The target is a PilZ domain-containing protein from Myxococcota.

Target sequence: MQERRSATRIDKVFRVLISTEELGDQWYVARNISSTGMFVEMSEPLPLRTKVIVRFALPGEDAAICAMARVQNHYYLHYNEGDDLRGLTGVGVRFLRFVPEVGAPVPRHKLH

Starting minibinder: SFSARLDGRRFDNPNDFLRAMREEYERLSRSGSEEDRSRAEPLLAFYEAIMGSPSFQRYLASL

The predicted pose of the binder on its target:
């Protein structure tokens, strides 16, 4: 990977923990990341403008990153490969600010 | 069959969809609006995720 831009990180996937008031902590798969946001796979996309806490560690790194983010876009792709329905559904999230991961996890009810 | 969406924009053709994503990325990247520019990288991330998918590449090759 020669660049920080997502164009050069196509096959890098990692798990992210996303915290919402309604659903609690849920694990998702993220692909490609930039300094301003990420694409997160979700079969049931969170509503647009939902504010979330996102926690992850980049592949090969020990430090966890914690960010406040907002759901900004929905993306759907579905197609048939033979008889198999295939696709990718998810959300774009925008990082609003990075926060320190201190002591205990941020309680969910305090995010709203 | 093929069905895709970028928010409210619907596509039933893979070439139109891929073209629309590339064009939208360029538009968002060059926008004077910070909000628009902030949408460019997640769109690129989604585009790269599907273009890196072996399943999607097999599908495109079958057309």
């Amino acid at each position: 990977m020669q660049e920080r831009r997502s164009a050069t990180r196509i096959d890098k996937v990692f798990r992210v923990l996303i915290s919402t008031e309604e659903l609690g902590d849920q694990w998702y798969v993220a692909r490609n990341i930039s300094s301003t946001g990420m694409f997160v796979e979700m079969s049931e996309p969170l509503p647009l403008r939902t504010k979330v806490i996102v926690r992850f560690a980049l592949p090969g790194e020990d430090a966890a990153i914690c960010a406040m983010a907002r759901v900004q876009n929905h993306y759907y792709l579905h197609y048939n490969e033979g008889d198999d329905l295939r696709g990718l559904t998810g959300v774009g999230v925008r990082f609003l600010r990075f926060v320190p991961e201190v002591g205990a996890p941020v309680p969910r009810h305090k995010l709203h | 069959s093929f069905s895709a969406r970028l928010d409210g924009r619907r596509f039933d053709n893979p070439n139109d969809f891929l073209r629309a994503m590339r064009e939208e990325y360029e538009r968002l990247s060059r926008s004077g609006s910070e909000e628009d520019r902030s949408r460019a990288e997640p769109l690129l991330a989604f585009y790269e995720a599907i273009m890196g998918s072996p399943s999607f590449q097999r599908y495109l090759a079958s057309l």

All structures and binding changes described here are computational predictions, not experimental observations.

## Step 1: Arg5, Arg39 and Tyr59

Together, the binder swaps p.Arg5Leu, p.Arg39Leu and p.Tyr59His weakened the predicted interaction, so the starting design remained the current lead. Leu5, in the binder's strand, still paired with target Tyr76, and His59 in helix 3 still lay against target Tyr79. Leu39 in helix 2 kept target Gln72 but lost Asn73, while binder Asp7 lost its hydrogen bonds to target His74. Disturbing this polar patch may have been costly, though no single swap could be blamed.

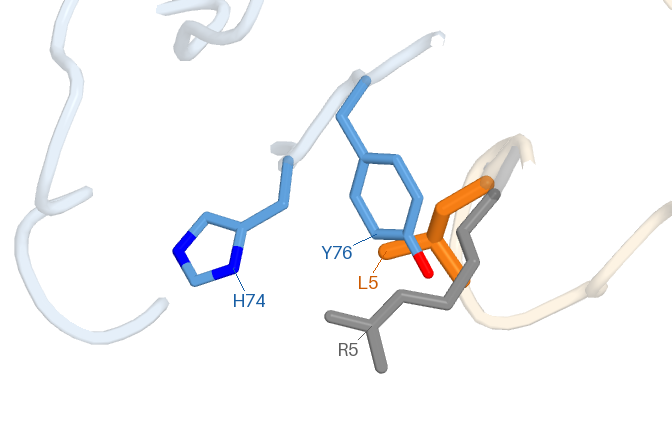
The p.Arg5Leu swap beside target His74 and Tyr76, with the old side chain gray, the new one orange and target residues blue. Only one of the repeated predictions is pictured each time, with dashes for its possible hydrogen bonds; the discussion ignores those that don't recur across predictions.

## Step 2: Ser3, Ser38 and Arg39

The binder bearing p.Ser3Tyr, p.Ser38Thr and p.Arg39Ser was predicted to engage the target more tightly, and became the current lead. Tyr3 preserved the strand's backbone bond to target His78. In helix 2, Thr38 gave up a hydrogen bond to target Gln72 but rested against Thr36 as well as Arg94. Binder Ser39 took over bonding to Gln72, where arginine had only packed. A short hydroxyl side chain may suit that amide, but the gain belonged to the three swaps jointly.

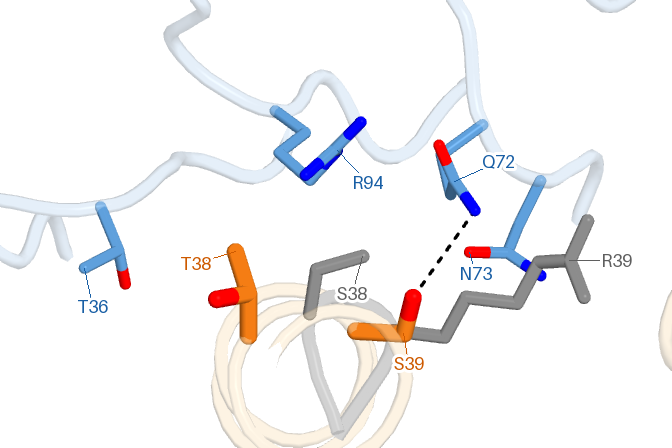
The p.Ser38Thr and p.Arg39Ser swaps with target Thr36, Gln72, Asn73 and Arg94.

## Step 3: Ser1

The computed effect of p.Ser1Met on binding was essentially null, and the swap was not kept. The binder's first residue lost its side-chain hydrogen bond to target Asn80 but held the backbone one, suggesting that the hydroxyl contributed little.

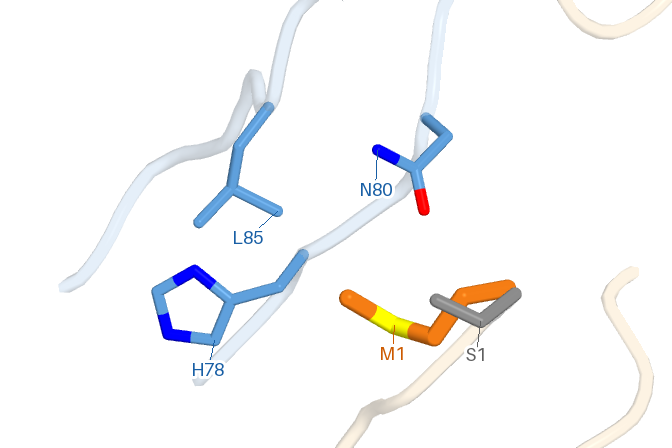
The p.Ser1Met swap with target His78, Asn80 and Leu85.

## Step 4: Arg5

Carrying p.Arg5Val, the binder was greatly impaired in predicted binding relative to the current lead. Valine paired with and leaned on target Tyr76, as arginine had. Elsewhere, helix 2 gained some contacts while its Ile50 lost target Leu88. Arginine's long, charged side chain may suit the tyrosine ring better, but the contacts did not explain so large a drop.

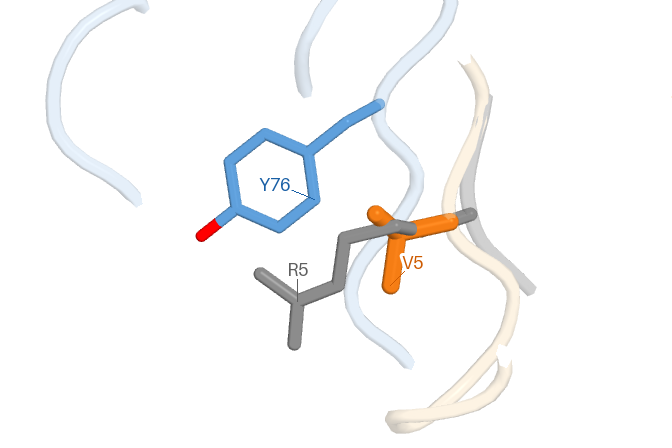
The p.Arg5Val swap beside target Tyr76.

## Step 5: Tyr59

In the model, p.Tyr59Lys was neutral for binding, so tyrosine stayed. Lysine still lay against target Tyr79 and added a hydrogen bond to the Asn80 backbone, while binder Ser55 lost its bond to target Glu81. This helix 3 position apparently did not need an aromatic ring.

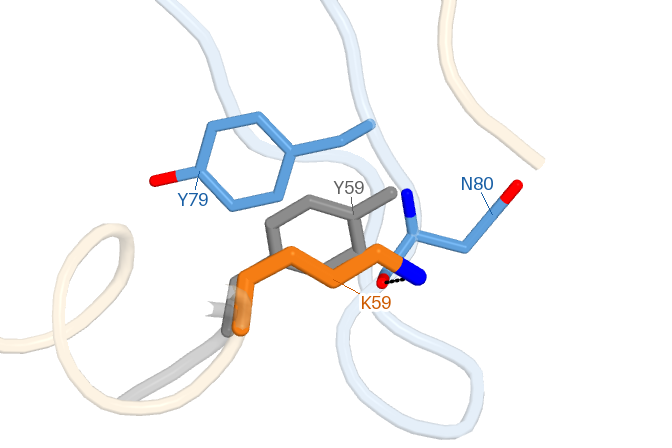
The p.Tyr59Lys swap with target Tyr79 and Asn80.

## Step 6: Phe46

With p.Phe46Met, predicted binding went down sharply. From helix 2, phenylalanine had touched target Phe39, Tyr75 and Leu88. Methionine reached the two aromatics but not Leu88, which also lost contact with binder Ile50. A flexible chain probably filled this hydrophobic patch less well than a broad, rigid ring.

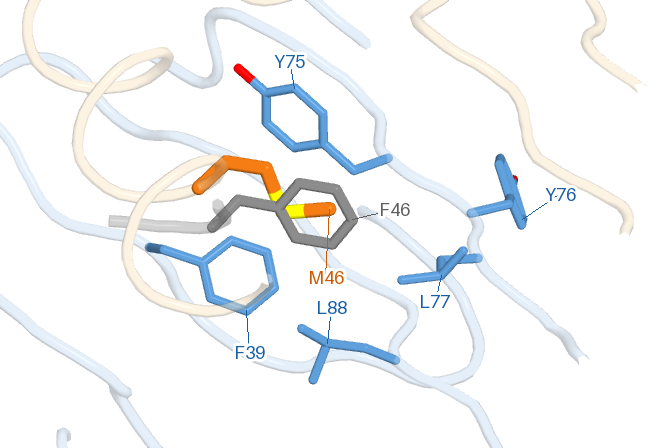
The p.Phe46Met swap among target Phe39, Tyr75, Leu77 and Leu88.

## Step 7: Asp7, Leu44 and Ala45

Combining p.Asp7Pro, p.Leu44Pro and p.Ala45Ser weakened the modelled interaction. In the loop after the binder's strand, Pro7 touched target Asn73 and Tyr75 but lost aspartate's hydrogen bonds to Asn73 and His74. In helix 2, position 44 went from marginal contact to none that persisted, while Ser45 bonded to target Asn32 and met Met38 and Phe39. Proline has no backbone NH to donate and tends to disrupt helices, so either proline could have contributed.

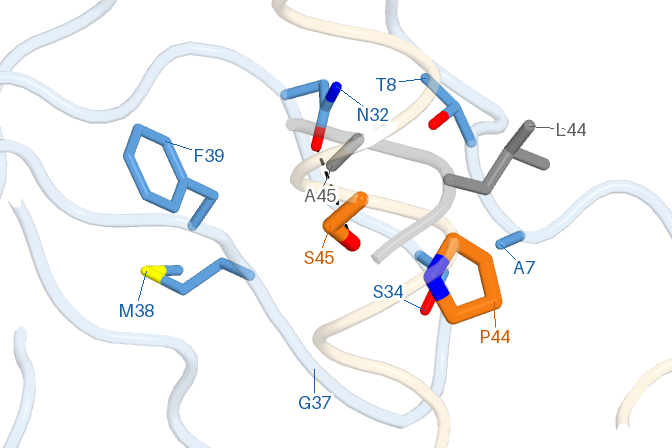
The p.Ala45Ser and p.Leu44Pro swaps with target Asn32, Ser34, Met38 and Phe39.

## Step 8: Ser1

The binder bearing p.Ser1Leu was expected to hold the target about as tightly as the current lead, which stayed in place. Like methionine, leucine retained only the backbone bond to target Asn80, again suggesting that the main chain did the work here.

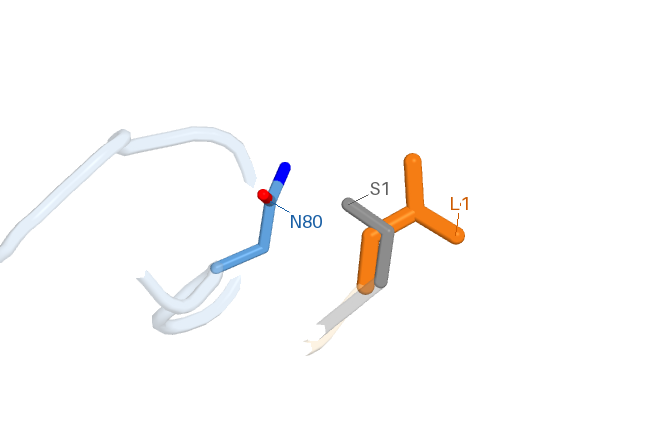
The p.Ser1Leu swap beside target Asn80.

## Step 9: Arg5, Asp7 and Arg58

The joint effect of p.Arg5Ile, p.Asp7Leu and p.Arg58Tyr on computed binding was strongly unfavorable. Ile5 kept the contacts with target Tyr76, but Leu7 lost the hydrogen bonds to target Asn73 and His74. In helix 3, Tyr58 only grazed target Glu81, with which arginine had formed a salt bridge, and Ser55 also let go of that glutamate. These polar losses were plausible causes, although isoleucine is branched like the valine that had been damaging by itself at position 5.

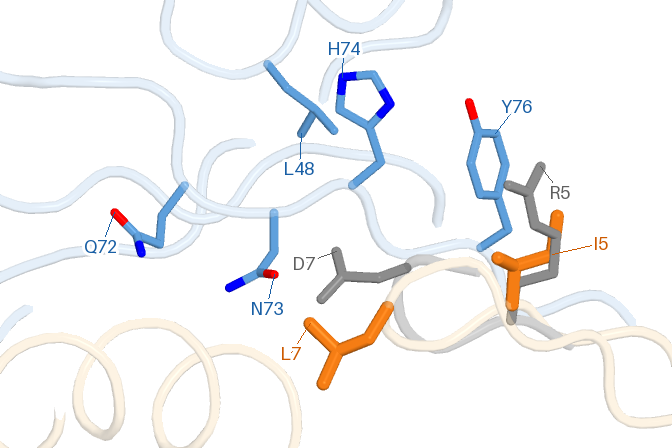
The p.Asp7Leu and p.Arg5Ile swaps with target Gln72, Asn73, His74 and Tyr76.

## Step 10: Ser55

Carrying p.Ser55Glu, the binder fell far below the current lead in predicted binding. Serine had tied helix 3 to target Tyr79 and Glu81 through hydrogen bonds, whereas glutamate merely rested against Arg86. Binder Phe17 and Ile50 also lost target Leu77 and Leu88, respectively. Placing a larger, negative side chain near Glu81 may have compounded the loss of those bonds.

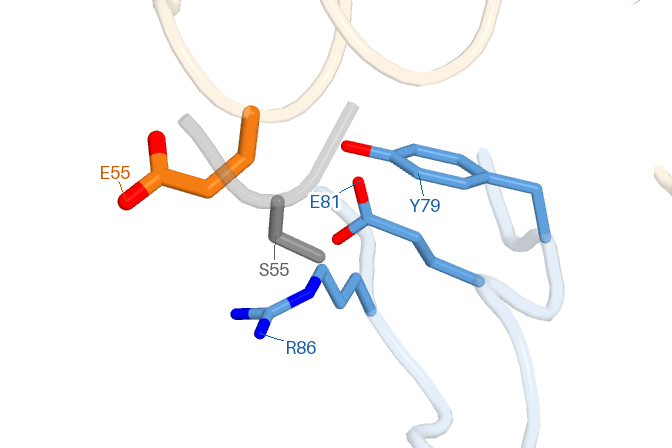
The p.Ser55Glu swap with target Tyr79, Glu81 and Arg86.

## Step 11: Glu41, Pro42 and Ser55

The set of p.Glu41Tyr, p.Pro42Leu and p.Ser55Val was neutral for modelled binding and was not adopted. In helix 2, Tyr41 traded a salt bridge with target Arg9 for a hydrogen bond to Ser6, and Leu42 reached target Gly37 and Gln72 in addition to Met38 and Gly92. Val55 lost serine's hydrogen bonds but sat against target Tyr79 and Arg86. Added packing may have offset the polar losses.

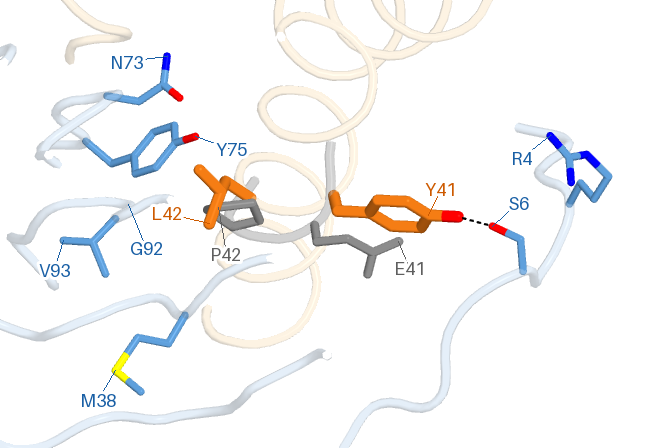
The p.Pro42Leu and p.Glu41Tyr swaps with target Ser6, Met38, Asn73 and Gly92.

## Step 12: Ala4

With p.Ala4Trp, computed binding dropped steeply. Alanine had fitted against target Leu77, but tryptophan lost that contact and only brushed Tyr76. At either end of the binder's strand, Ser1 lost its hydrogen bonds to target Asn80 and Asp7 its bond to target Asn73. The bulky ring probably could not fit without displacing the strand.

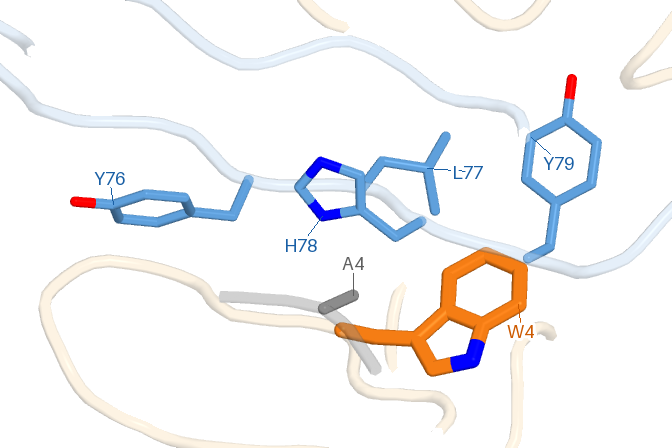
The p.Ala4Trp swap with target Tyr76, Leu77, His78 and Tyr79.

## Step 13: Ser55

The p.Ser55Asn swap weakened the predicted interaction, though less than glutamate had. Asparagine likewise touched target Arg86 and made neither of serine's bonds to Tyr79 and Glu81. Since it is uncharged, repulsion could not account for both results, and serine's short reach probably mattered too.

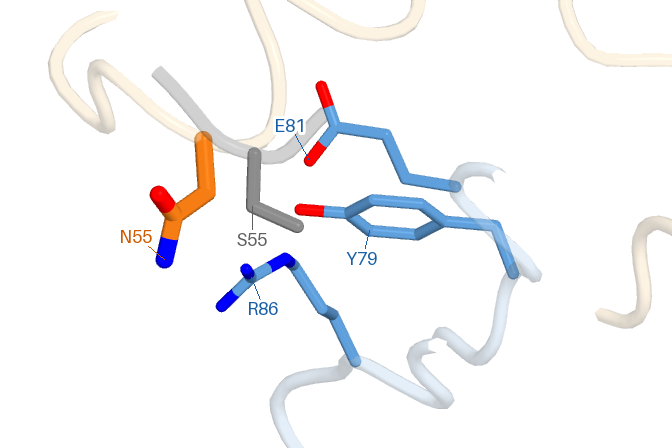
The p.Ser55Asn swap with target Tyr79, Glu81 and Arg86.

## Step 14: Leu6

The binder bearing p.Leu6Ala was modelled as engaging the target more tightly, and became the current lead. Alanine still touched target Tyr75 from the strand. In helix 2, Ser39, Pro42 and Ala45 gained packing against target Gln72, Val93 and Met38, respectively. Trimming the leucine may have let that helix settle more closely.

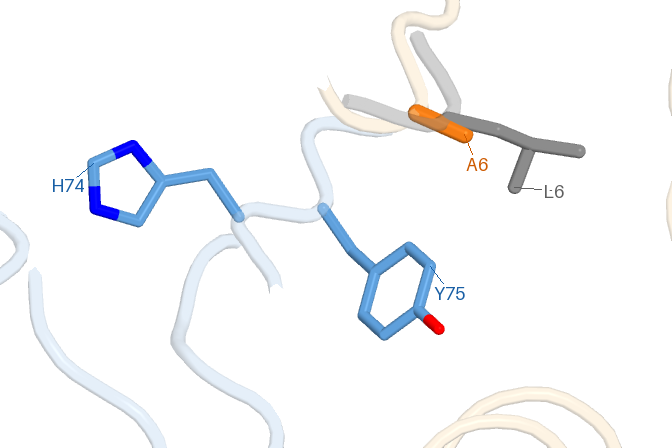
The p.Leu6Ala swap beside target His74 and Tyr75.

## Step 15: Pro42

The predicted effect of p.Pro42Asn on binding was favorable, and the swap joined the current lead. Proline had simply rested on target Gly92, Val93 and Arg94. Asparagine hydrogen-bonded to target Asn73 and the backbones of Met38 and Val93, while touching Tyr75 and Gly92. Binder Thr38 and Ser39 also gained bonds to target Thr36 and Asn73, respectively. An amide can both donate and accept hydrogen bonds, so it probably satisfied polar groups that proline could only cover.

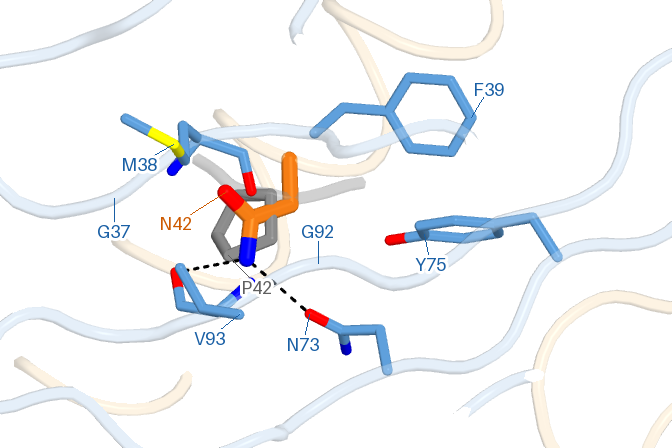
The p.Pro42Asn swap among target Met38, Asn73, Tyr75, Gly92 and Val93.

## Step 16: Ser39

Carrying p.Ser39Gln, the binder was impaired in computed binding relative to the current lead. Glutamine lay against target Asn73 without serine's hydrogen bonds to it and Gln72. A helical turn away, binder Asn42 lost its bond to Asn73 and its contact with target Tyr75. The longer side chain seemed to upset a shared polar network.

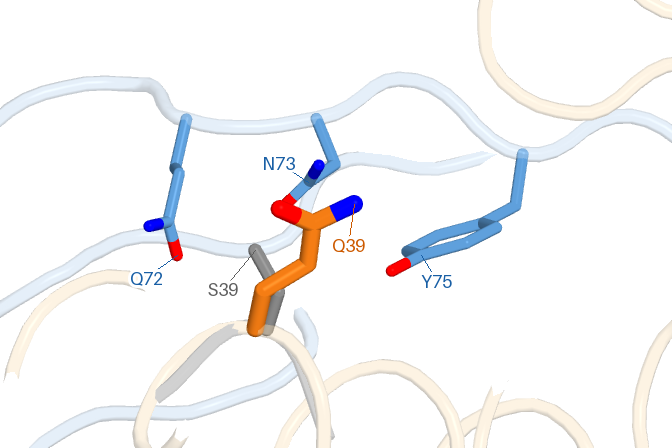
The p.Ser39Gln swap with target Gln72, Asn73 and Tyr75.

## Step 17: Arg5, Leu43 and Phe46

The combination of p.Arg5Lys, p.Leu43Ala and p.Phe46Met was unfavorable for predicted binding. Lys5 and, in helix 2, Ala43 kept their backbone bonds but no longer packed against target Tyr76 and Tyr75, respectively. Binder Asn42 lost Tyr75 as well. Met46 retained all of phenylalanine's partners this time, including target Leu88. Thinner packing around the two tyrosines may have contributed, but the swaps' effects could not be separated.

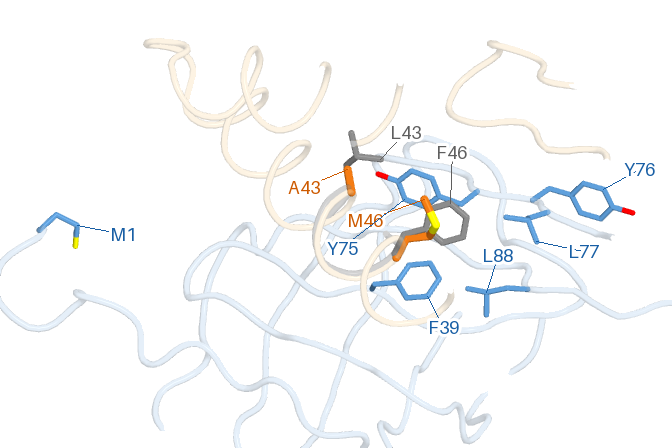
The p.Phe46Met and p.Leu43Ala swaps with target Phe39, Tyr75, Leu77 and Leu88.

## The resulting design

The best design came from step 15 and carried p.Ser3Tyr, p.Leu6Ala, p.Ser38Thr, p.Arg39Ser and p.Pro42Asn. It was predicted to bind far better than the start, with a confidently modelled interface.

Final sequence: SFYARADGRRFDNPNDFLRAMREEYERLSRSGSEEDRTSAENLLAFYEAIMGSPSFQRYLASL

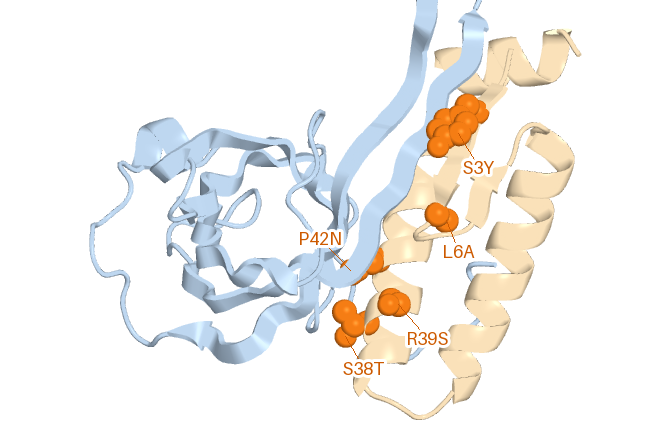
The final complex, with the target pale blue, the binder pale orange and side chains that differ from the start as orange spheres.

## What this target wants

The predictions favored a binder whose first seven residues paired, backbone to backbone, with target His74, Tyr76, His78 and Asn80. Alanine suited binder positions 4 and 6, facing target Leu77 and Tyr75. Every design that replaced binder Arg5 or Asp7 fared worse, although Asp7 was never changed alone.

In helix 2, they favored compact polar side chains, Ser39 and Asn42, bonding to target Gln72, Asn73 and nearby backbone groups. Beside these, binder Phe46 supplied an aromatic ring for target Phe39, Tyr75 and Leu88, flanked by binder Leu43 and Ile50. In helix 3, the small hydroxyl of Ser55 suited target Tyr79 and Glu81, alongside packing from binder Phe56 and a salt bridge from Arg58.

Binder positions 1 and 59 tolerated the single swaps tried. The predictions argued against bulk at 4, valine at 5, glutamine at 39, methionine at 46, and glutamate or asparagine at 55, and less conclusively against proline at 7 or 44.